# Nanobody mutations against a CheW-like domain-containing protein

The target was a CheW-like domain-containing protein from Gammaproteobacteria.

Target sequence: MSEADILPSTTVRSQLIPLADMRLLLPTTCIAEIIDWQEAEAVDDAPAWWLGMLEWRGLRIPLLSFEAANGRAHGEVSRRGRIAVLNGIGGDPDLPFYALQLQGIPHLILVDQANIDTIAEAEESLPLVLESAMLQEQEVLIPDQDKLEALLKSTGITVSKLDEPSPGT

Starting nanobody (numbered sequentially, like the target): QVQLVESGGGLVQAEGSLRLSCLVSGDIFSLSTMGWYRQAPGKQREFVARINSLGLTRYADSVRGRFTISKDNSKKTLYLQMGSLQPEDTAVYYCRLGSSGDYWGQGTQVTVSS

Modelled complex:
């Protein structure tokens, strides 16, 4: 009797996330909140993929373009787009959250071994994509969150509290 | 700090079975991509199997159909069920967490006798 015969099968609640010319697939547990569009505070000399900083739940968190971080153009931001606030997965206390600019409204989809198939491994042209897959006859990209968070860390991006008092108060 | 501890290696006869375990410390277990690699004496470390946060699995061609990767989020444990073992599967097996900034275990020896 193999150990595989006694392990529970899993269905993963996931979000199908619309971007420009691509759709991402992430487990719902990777997402802290989907919020409405808001204008980000610009950061001087930021790389093109670092769109700025957002105020969210008392924190300043970075807003990113996943397309631009992969070397693509992201175009003009649609005000109908949403922002996905993601949980950090690397355990870095300075990067507990970060946000992605979306080009539409994500929706829930259930993923299991029977309805998704890997198409291809990561490509040089999309360095932050772990793999592409076919889900219910649509191509989706699974982001490499480890590499994305490493990029943020190497750039020196940190999350901070908005309401920290001045010294002496 | 994340630490990975492999166990379950040992000596087994050809055509036998073995289950490797990798216990992961830390809260990021369920969100991370995890995998098994192996290194035989005098060879480079090679990929064996991977499982991502969506539960998608991938296997090296040499082990497909014989090995099964799985994880138990409640126990923070990654498994490799190895069946139909052959002498060429003899190696030190390593658990890996992540795809960048890599965390590796110390390895567990698997020896398959003819």
């Amino acid at each position: 009797m193999s150990e595989a015969d006694i392990l529970p099968s899993t269905t993963v609640r996931s979000q199908l996330i619309p971007l420009a010319d691509m759709r991402l697939l992430l487990p719902t547990t990777c997402i802290a909140e989907i919020i409405d569009w808001q204008e980000a505070e610009a950061v001087d000399d930021a790389p093109a993929w670092w769109l700025g900083m957002l105020e969210w739940r008392g924190l300043r968190i970075p807003l990113l373009s996943f397309e631009a971080a992969n070397g693509r153009a992201h175009g003009e931001v649609s005000r109908r787009g949403r922002i996905a606030v993601l949980n950090g997965i690397g355990g870095d206390p300075d990067l507990p959250f970060y946000a992605l600019q979306l080009q539409g409204i994500p929706h829930l989809i259930l993923v299991d071994q029977a309805n998704i198939d890997t198409i291809a491994e990561a490509e040089e042209s999309l360095p932050l994509v772990l793999e592409s897959a076919m889900l219910q006859e649509q191509e989706v990209l699974i982001p490499d969150q480890d590499k994305l968070e490493a990029l943020l860390k190497s750039t020196g991006i940190t999350v901070s509290k908005l309401d920290e008092p001045s010294p002496g108060t | 700090q994340v630490q990975l501890v492999e166990s379950g290696g040992g000596l087994v006869q050809a055509e036998g079975s073995l289950r490797l375990s990798c216990l992961v410390s830390g809260d990021i277990f369920s969100l991370s991509t995890m995998g098994w690699y192996r290194q035989a004496p005098g060879k480079q470390r090679e990929f064996v199997a991977r499982i991502n946060s969506l539960g998608l699995t991938r296997y090296a061609d040499s082990v497909r159909g014989r090995f099964t990767i799985s994880k138990d989020n409640s126990k923070k444990t990654l498994y490799l069920q190895m069946g139909s073992l052959q002498p060429e599967d003899t190696a030190v097996y390593y658990c890996r967490l992540g795809s960048s900034g890599d965390y590796w275990g110390q390895g567990t020896q698997v020896t398959v006798s003819s």

All structures and effects described here were computed rather than measured, and real binding may differ.

## L56I, T57V, G98L and S99F

Once L56I, T57V, G98L and S99F were introduced, the predicted interaction weakened sharply. In the starting binder, Leu56 of CDR2 rested against target Ile116, and Ser99 of CDR3 hydrogen-bonded to target Asp144 and, through backbone, Asp146. Binder Thr57 and Gly98 only grazed target Gln113 and Asp146, respectively. Phenylalanine lacks serine's hydroxyl, a plausible cost, but the variant could not be placed reliably and no single mutation could be blamed.

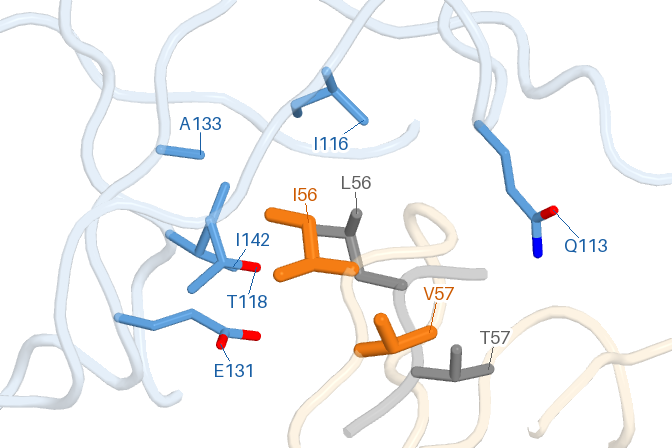
L56I and T57V near target Gln113 and Ile116, with old side chains in gray, new ones in orange and target residues in blue. Each close-up shows one of several predicted models, with close polar atoms joined by dashes; the text follows the consensus of the predictions, so the two can differ.

## L54T

Bearing L54T, the binder was predicted to bind much less strongly. Its CDR2 Leu54 had packed against target Leu25, Pro27 and Ile142. Threonine is shorter and more polar, so it probably covered this hydrophobic patch poorly, although no dependable binding geometry emerged to confirm that.

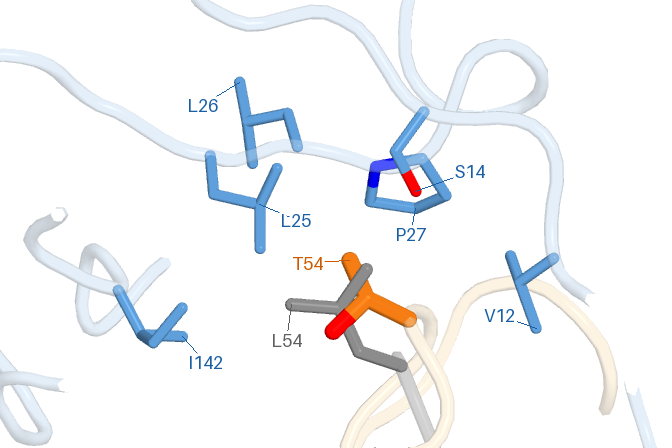
L54T beside target Leu25, Pro27 and Ile142.

## L31R, R50G, L54K and S99R

Together, L31R, R50G, L54K and S99R greatly lowered predicted affinity. Binder Leu31, in CDR1, had lain against target Thr29 and Ile89, while CDR2 Arg50 formed a salt bridge with target Glu121. The variant removed that arginine, put charges in place of two packing leucines and replaced the hydrogen-bonding Ser99. Any of these might have hurt, and the complex was too uncertain to say more.

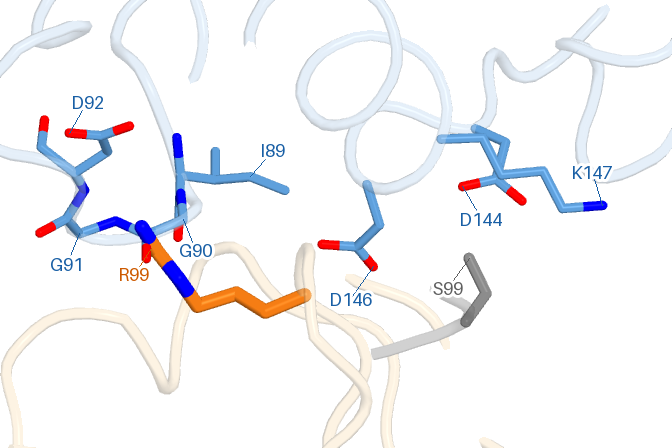
S99R near target Asp144, Asp146 and Lys147, with the variant superimposed on the earlier design's pose.

## I28L

The I28L mutation left predicted affinity about the same. In CDR1, leucine touched target Ile89 and Gly90 just as isoleucine had, suggesting that this spot accepted either branching pattern. Binder Ser99 picked up a hydrogen bond to target Asp146 without evident benefit. The starting design remained the current lead.

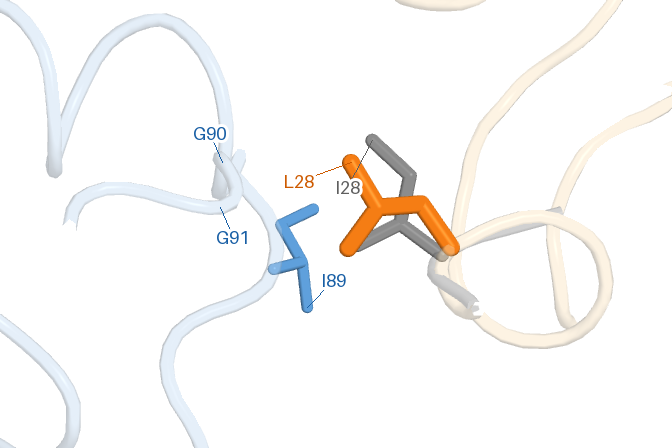
I28L beside target Ile89 and Gly90.

## S99T

With S99T in place, the modelled interaction strengthened. Binder Thr99 preserved serine's hydrogen bond to target Asp144 and the backbone bond to Asp146, and it also packed against Asp144. Threonine keeps the hydroxyl while adding a methyl group, which probably made for a closer fit. Although binder Ile28 lost contact with target Gly90, this variant became the current lead.

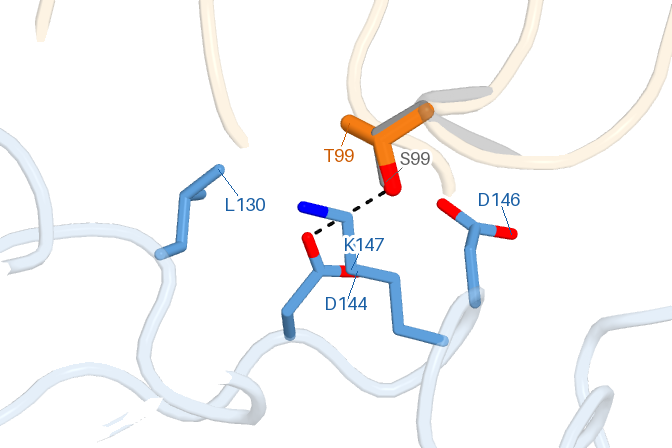
S99T near target Asp144 and Asp146.

## S32R

Carrying S32R, the binder was expected to hold the target more strongly. Ser32 in CDR1 had hardly reached target Ile89, whereas arginine packed against it and formed a salt bridge with target Asp146. A long side chain with a charged tip could serve both neighbors, apparently outweighing a lost hydrogen bond from binder Ser100 to the Asp146 backbone. S32R joined S99T in the current lead.

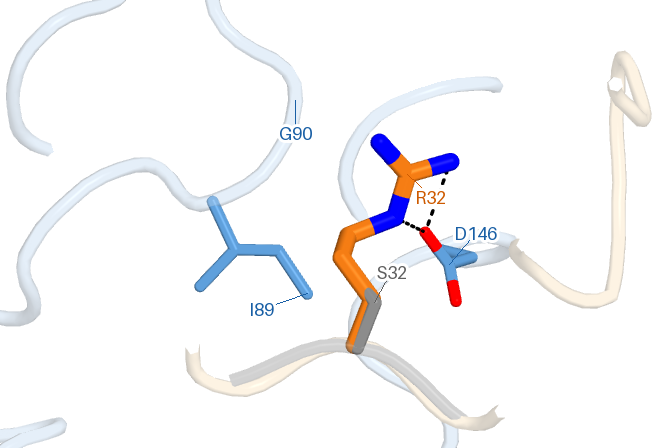
S32R with target Ile89, Gly90 and Asp146.

## T99Y

Here is what T99Y did: it lowered predicted affinity steeply. Binder Tyr99 lay against target Leu130, giving up all of threonine's contacts with Asp144 and Asp146, and binder Arg50 lost its own packing on Leu130. Tyrosine also has a hydroxyl, but its ring probably held that group too far out to reproduce the bond. Thr99 stayed.

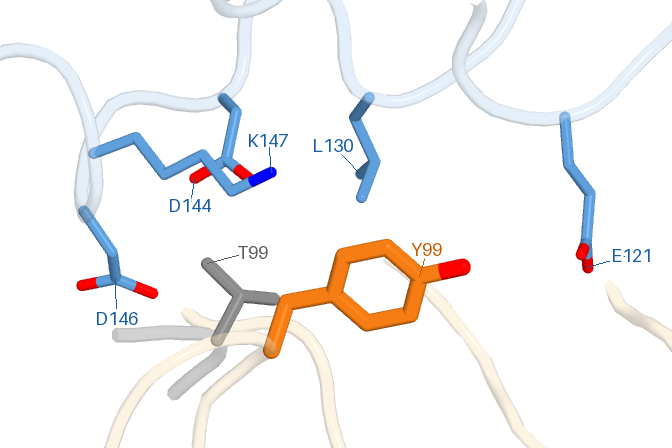
T99Y among target Leu130, Asp144 and Asp146.

## S53A and S100A

The S53A and S100A mutations boosted predicted affinity. In CDR2, Ser53 had packed on target Pro27, while alanine only brushed Pro27 and Val12. In CDR3, Ala100 kept serine's packing against target Asp146 and Lys147. Both hydroxyls seemed dispensable, but the contacts did not explain the gain or show which mutation produced it. Both entered the current lead.

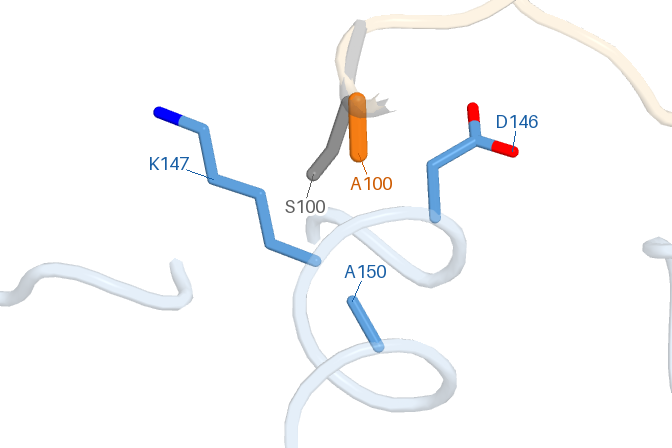
S100A beside target Asp146, Lys147 and Ala150.

## L56S

Once L56S was introduced, the computed interaction became far weaker. Binder Leu56 had by then been packing against target Ile116 and Ile142. Serine made only glancing contact with target Ile116, Thr118 and Glu131, and was probably too small and polar to cover the two isoleucines. Leucine was retained.

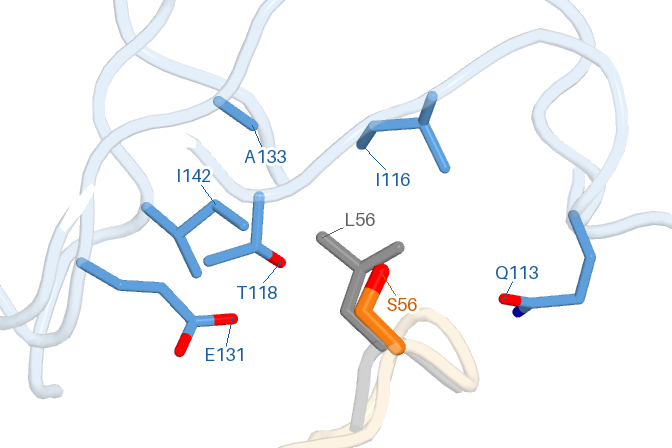
L56S near target Ile116, Thr118, Glu131 and Ile142.

## M34V, N52H, L54F and R58K

Bearing M34V, N52H, L54F and R58K, the binder was predicted to bind more strongly. In its CDR2, Phe54 kept leucine's contacts with target Leu25, Pro27 and Ile142 and extended to Val12, Leu26 and Val111. Binder His52 preserved asparagine's hydrogen bond to target Glu131 while adding packing on Leu130, Glu131 and Ile142. Binder Lys58 gave up arginine's salt bridges to target Glu121 and Glu131, and position 34 made no consistent contact before or after.

Nearby, binder Leu31 traded target Ile89 for Pro27, and Leu56 gained target Asp117 and Glu131. Binder Ile28 and Arg50 lost packing on target Gly90 and Leu130, respectively. The two rings may have filled the surface better, but this variant could not apportion credit. All four mutations passed into the current lead.

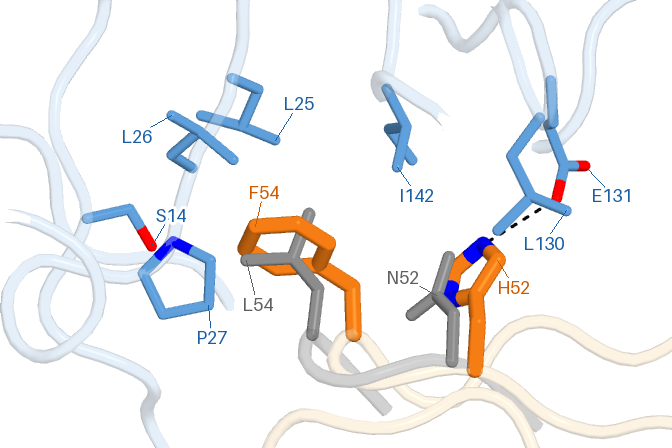
L54F and N52H with target Leu25, Pro27, Leu130, Glu131 and Ile142.

## L31I and G101T

As for L31I and G101T, they kept predicted affinity roughly unchanged. Binder Ile31 retained leucine's packing on target Pro27 and Cys30 and added Ile89. In CDR3, Gly101 had no lasting contact, and threonine merely skimmed target Asp146. These additions brought no clear advantage, and neither mutation was kept.

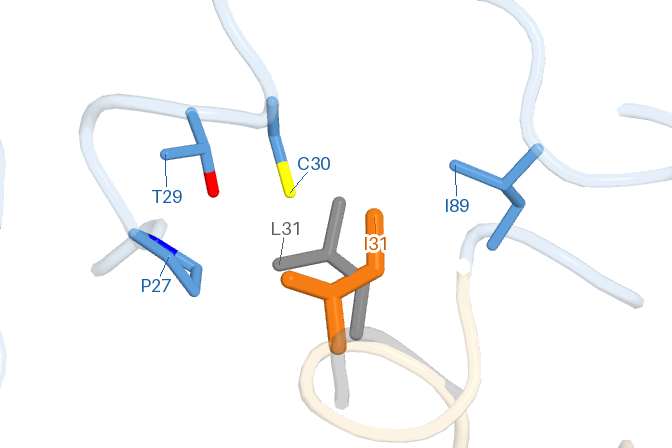
L31I near target Pro27, Cys30 and Ile89.

## R32Y and F54Y

The R32Y and F54Y mutations severely compromised predicted affinity. Like arginine, binder Tyr32 packed on target Ile89 and hydrogen-bonded to its backbone, but it lost the Asp146 salt bridge. Binder Tyr54 dropped target Leu26, reached Ile116 and Ser14, and hydrogen-bonded to the latter. Binder Leu31 lost target Cys30, while Thr33 gained Leu130, and Ala100 and Gly101 gained backbone hydrogen bonds to target Asp146.

The new contacts did not compensate. The missing charge, a hydroxyl introduced into a hydrophobic patch, or both may have been responsible. The current lead stood.

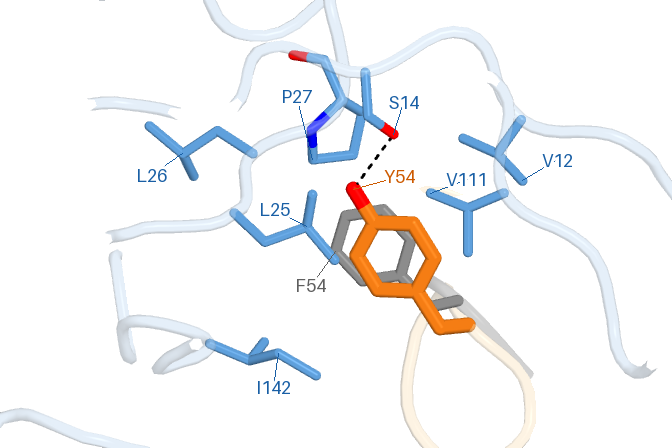
F54Y among target Val12, Ser14, Leu25, Leu26 and Pro27.

## L31I

When L31I was introduced alone, the modelled interaction persisted essentially unaltered. Binder Ile31 touched target Pro27 and Cys30 as leucine did, this time without Ile89. The two isomers appeared interchangeable here, and Leu31 stayed.

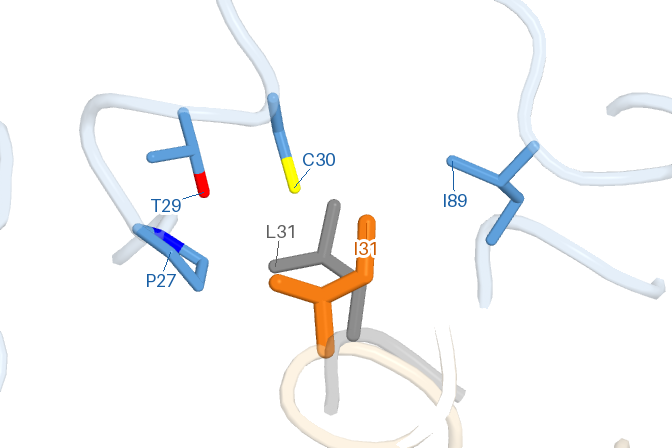
L31I beside target Pro27 and Cys30.

## L56I

Bearing L56I, the binder was expected to bind less strongly. Its Ile56 still packed on target Ile116 and Glu131 but no longer reached Asp117. Isoleucine branches closer to the backbone than leucine, so shape probably mattered here as well as hydrophobicity. The mutation was not kept.

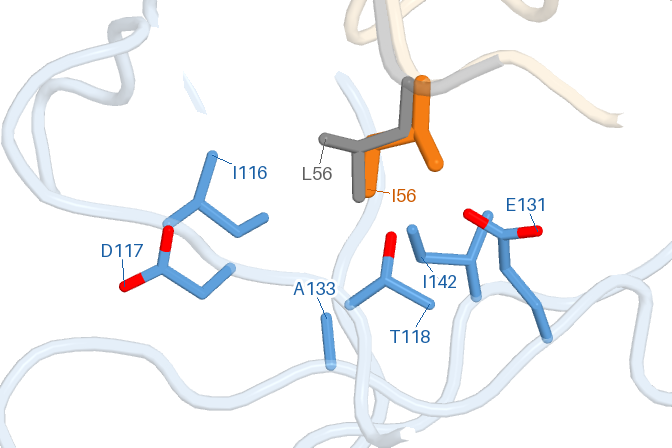
L56I near target Ile116, Asp117 and Glu131.

## F54V

The effect of F54V was to lower predicted affinity. Binder Val54 kept target Leu25, Leu26 and Pro27 but lost Val12, Val111 and Ile142. Binder Leu31 shifted from target Pro27 to Ile89, while Arg50 and Ala53 regained packing on target Leu130 and Pro27, respectively. Valine was probably too small to span the patch, supporting a role for the phenylalanine ring. Phe54 stayed.

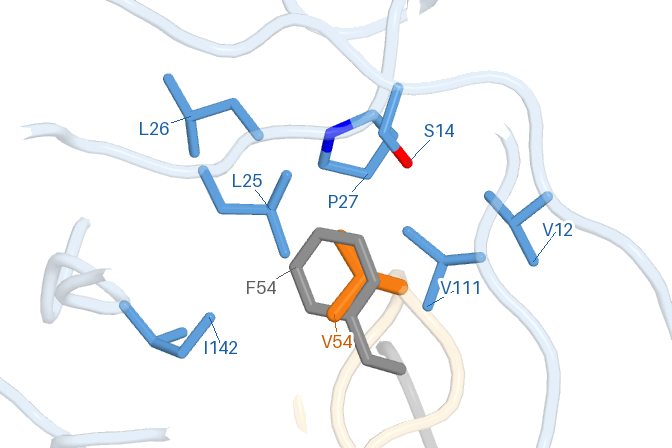
F54V with target Val12, Leu25, Pro27, Val111 and Ile142.

## Final design and target preferences

The best design carried S32R, M34V, N52H, S53A, L54F, R58K, S99T and S100A. It was predicted to bind far more strongly than the starting nanobody, with a confidently modelled interface.

Final sequence: QVQLVESGGGLVQAEGSLRLSCLVSGDIFSLRTVGWYRQAPGKQREFVARIHAFGLTKYADSVRGRFTISKDNSKKTLYLQMGSLQPEDTAVYYCRLGTAGDYWGQGTQVTVSS

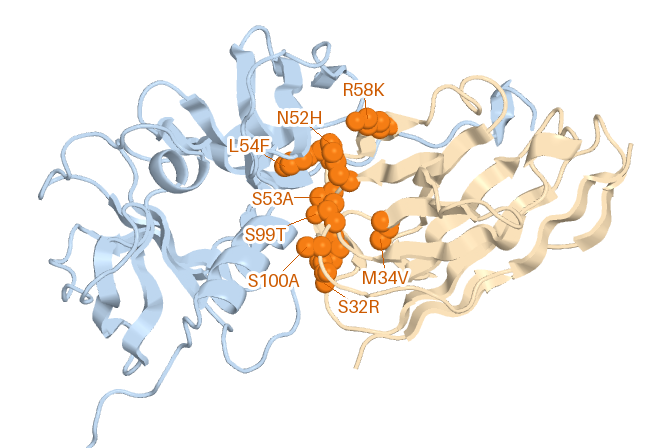
The final complex, with the target in pale blue, the binder in pale orange and side chains that differ from the start as orange spheres.

The predictions favored a hydrophobic anchor in CDR2: phenylalanine at binder position 54, covering target Val12, Leu25, Leu26, Pro27, Val111 and Ile142, and leucine at 56 against target Ile116. Alongside these, binder His52 hydrogen-bonded to target Glu131 and Arg50 formed a salt bridge with it, though neither was tested alone.

At target Asp144 and Asp146, the models preferred a small hydroxyl-bearing residue at binder position 99, ideally threonine, and arginine at 32, reaching both Asp146 and Ile89. Binder Ala100 sufficed against target Asp146 and Lys147, and Tyr103 hydrogen-bonded to the backbone of target Gly90. Binder positions 28 and 31 accepted either leucine or isoleucine.

The predictions disfavored threonine or valine at binder position 54, serine or isoleucine at 56, tyrosine at 99, and the pairing of tyrosines at 32 and 54. Extra contacts did not always help, and side chains matching the size, shape and polarity of their patch tended to fare best.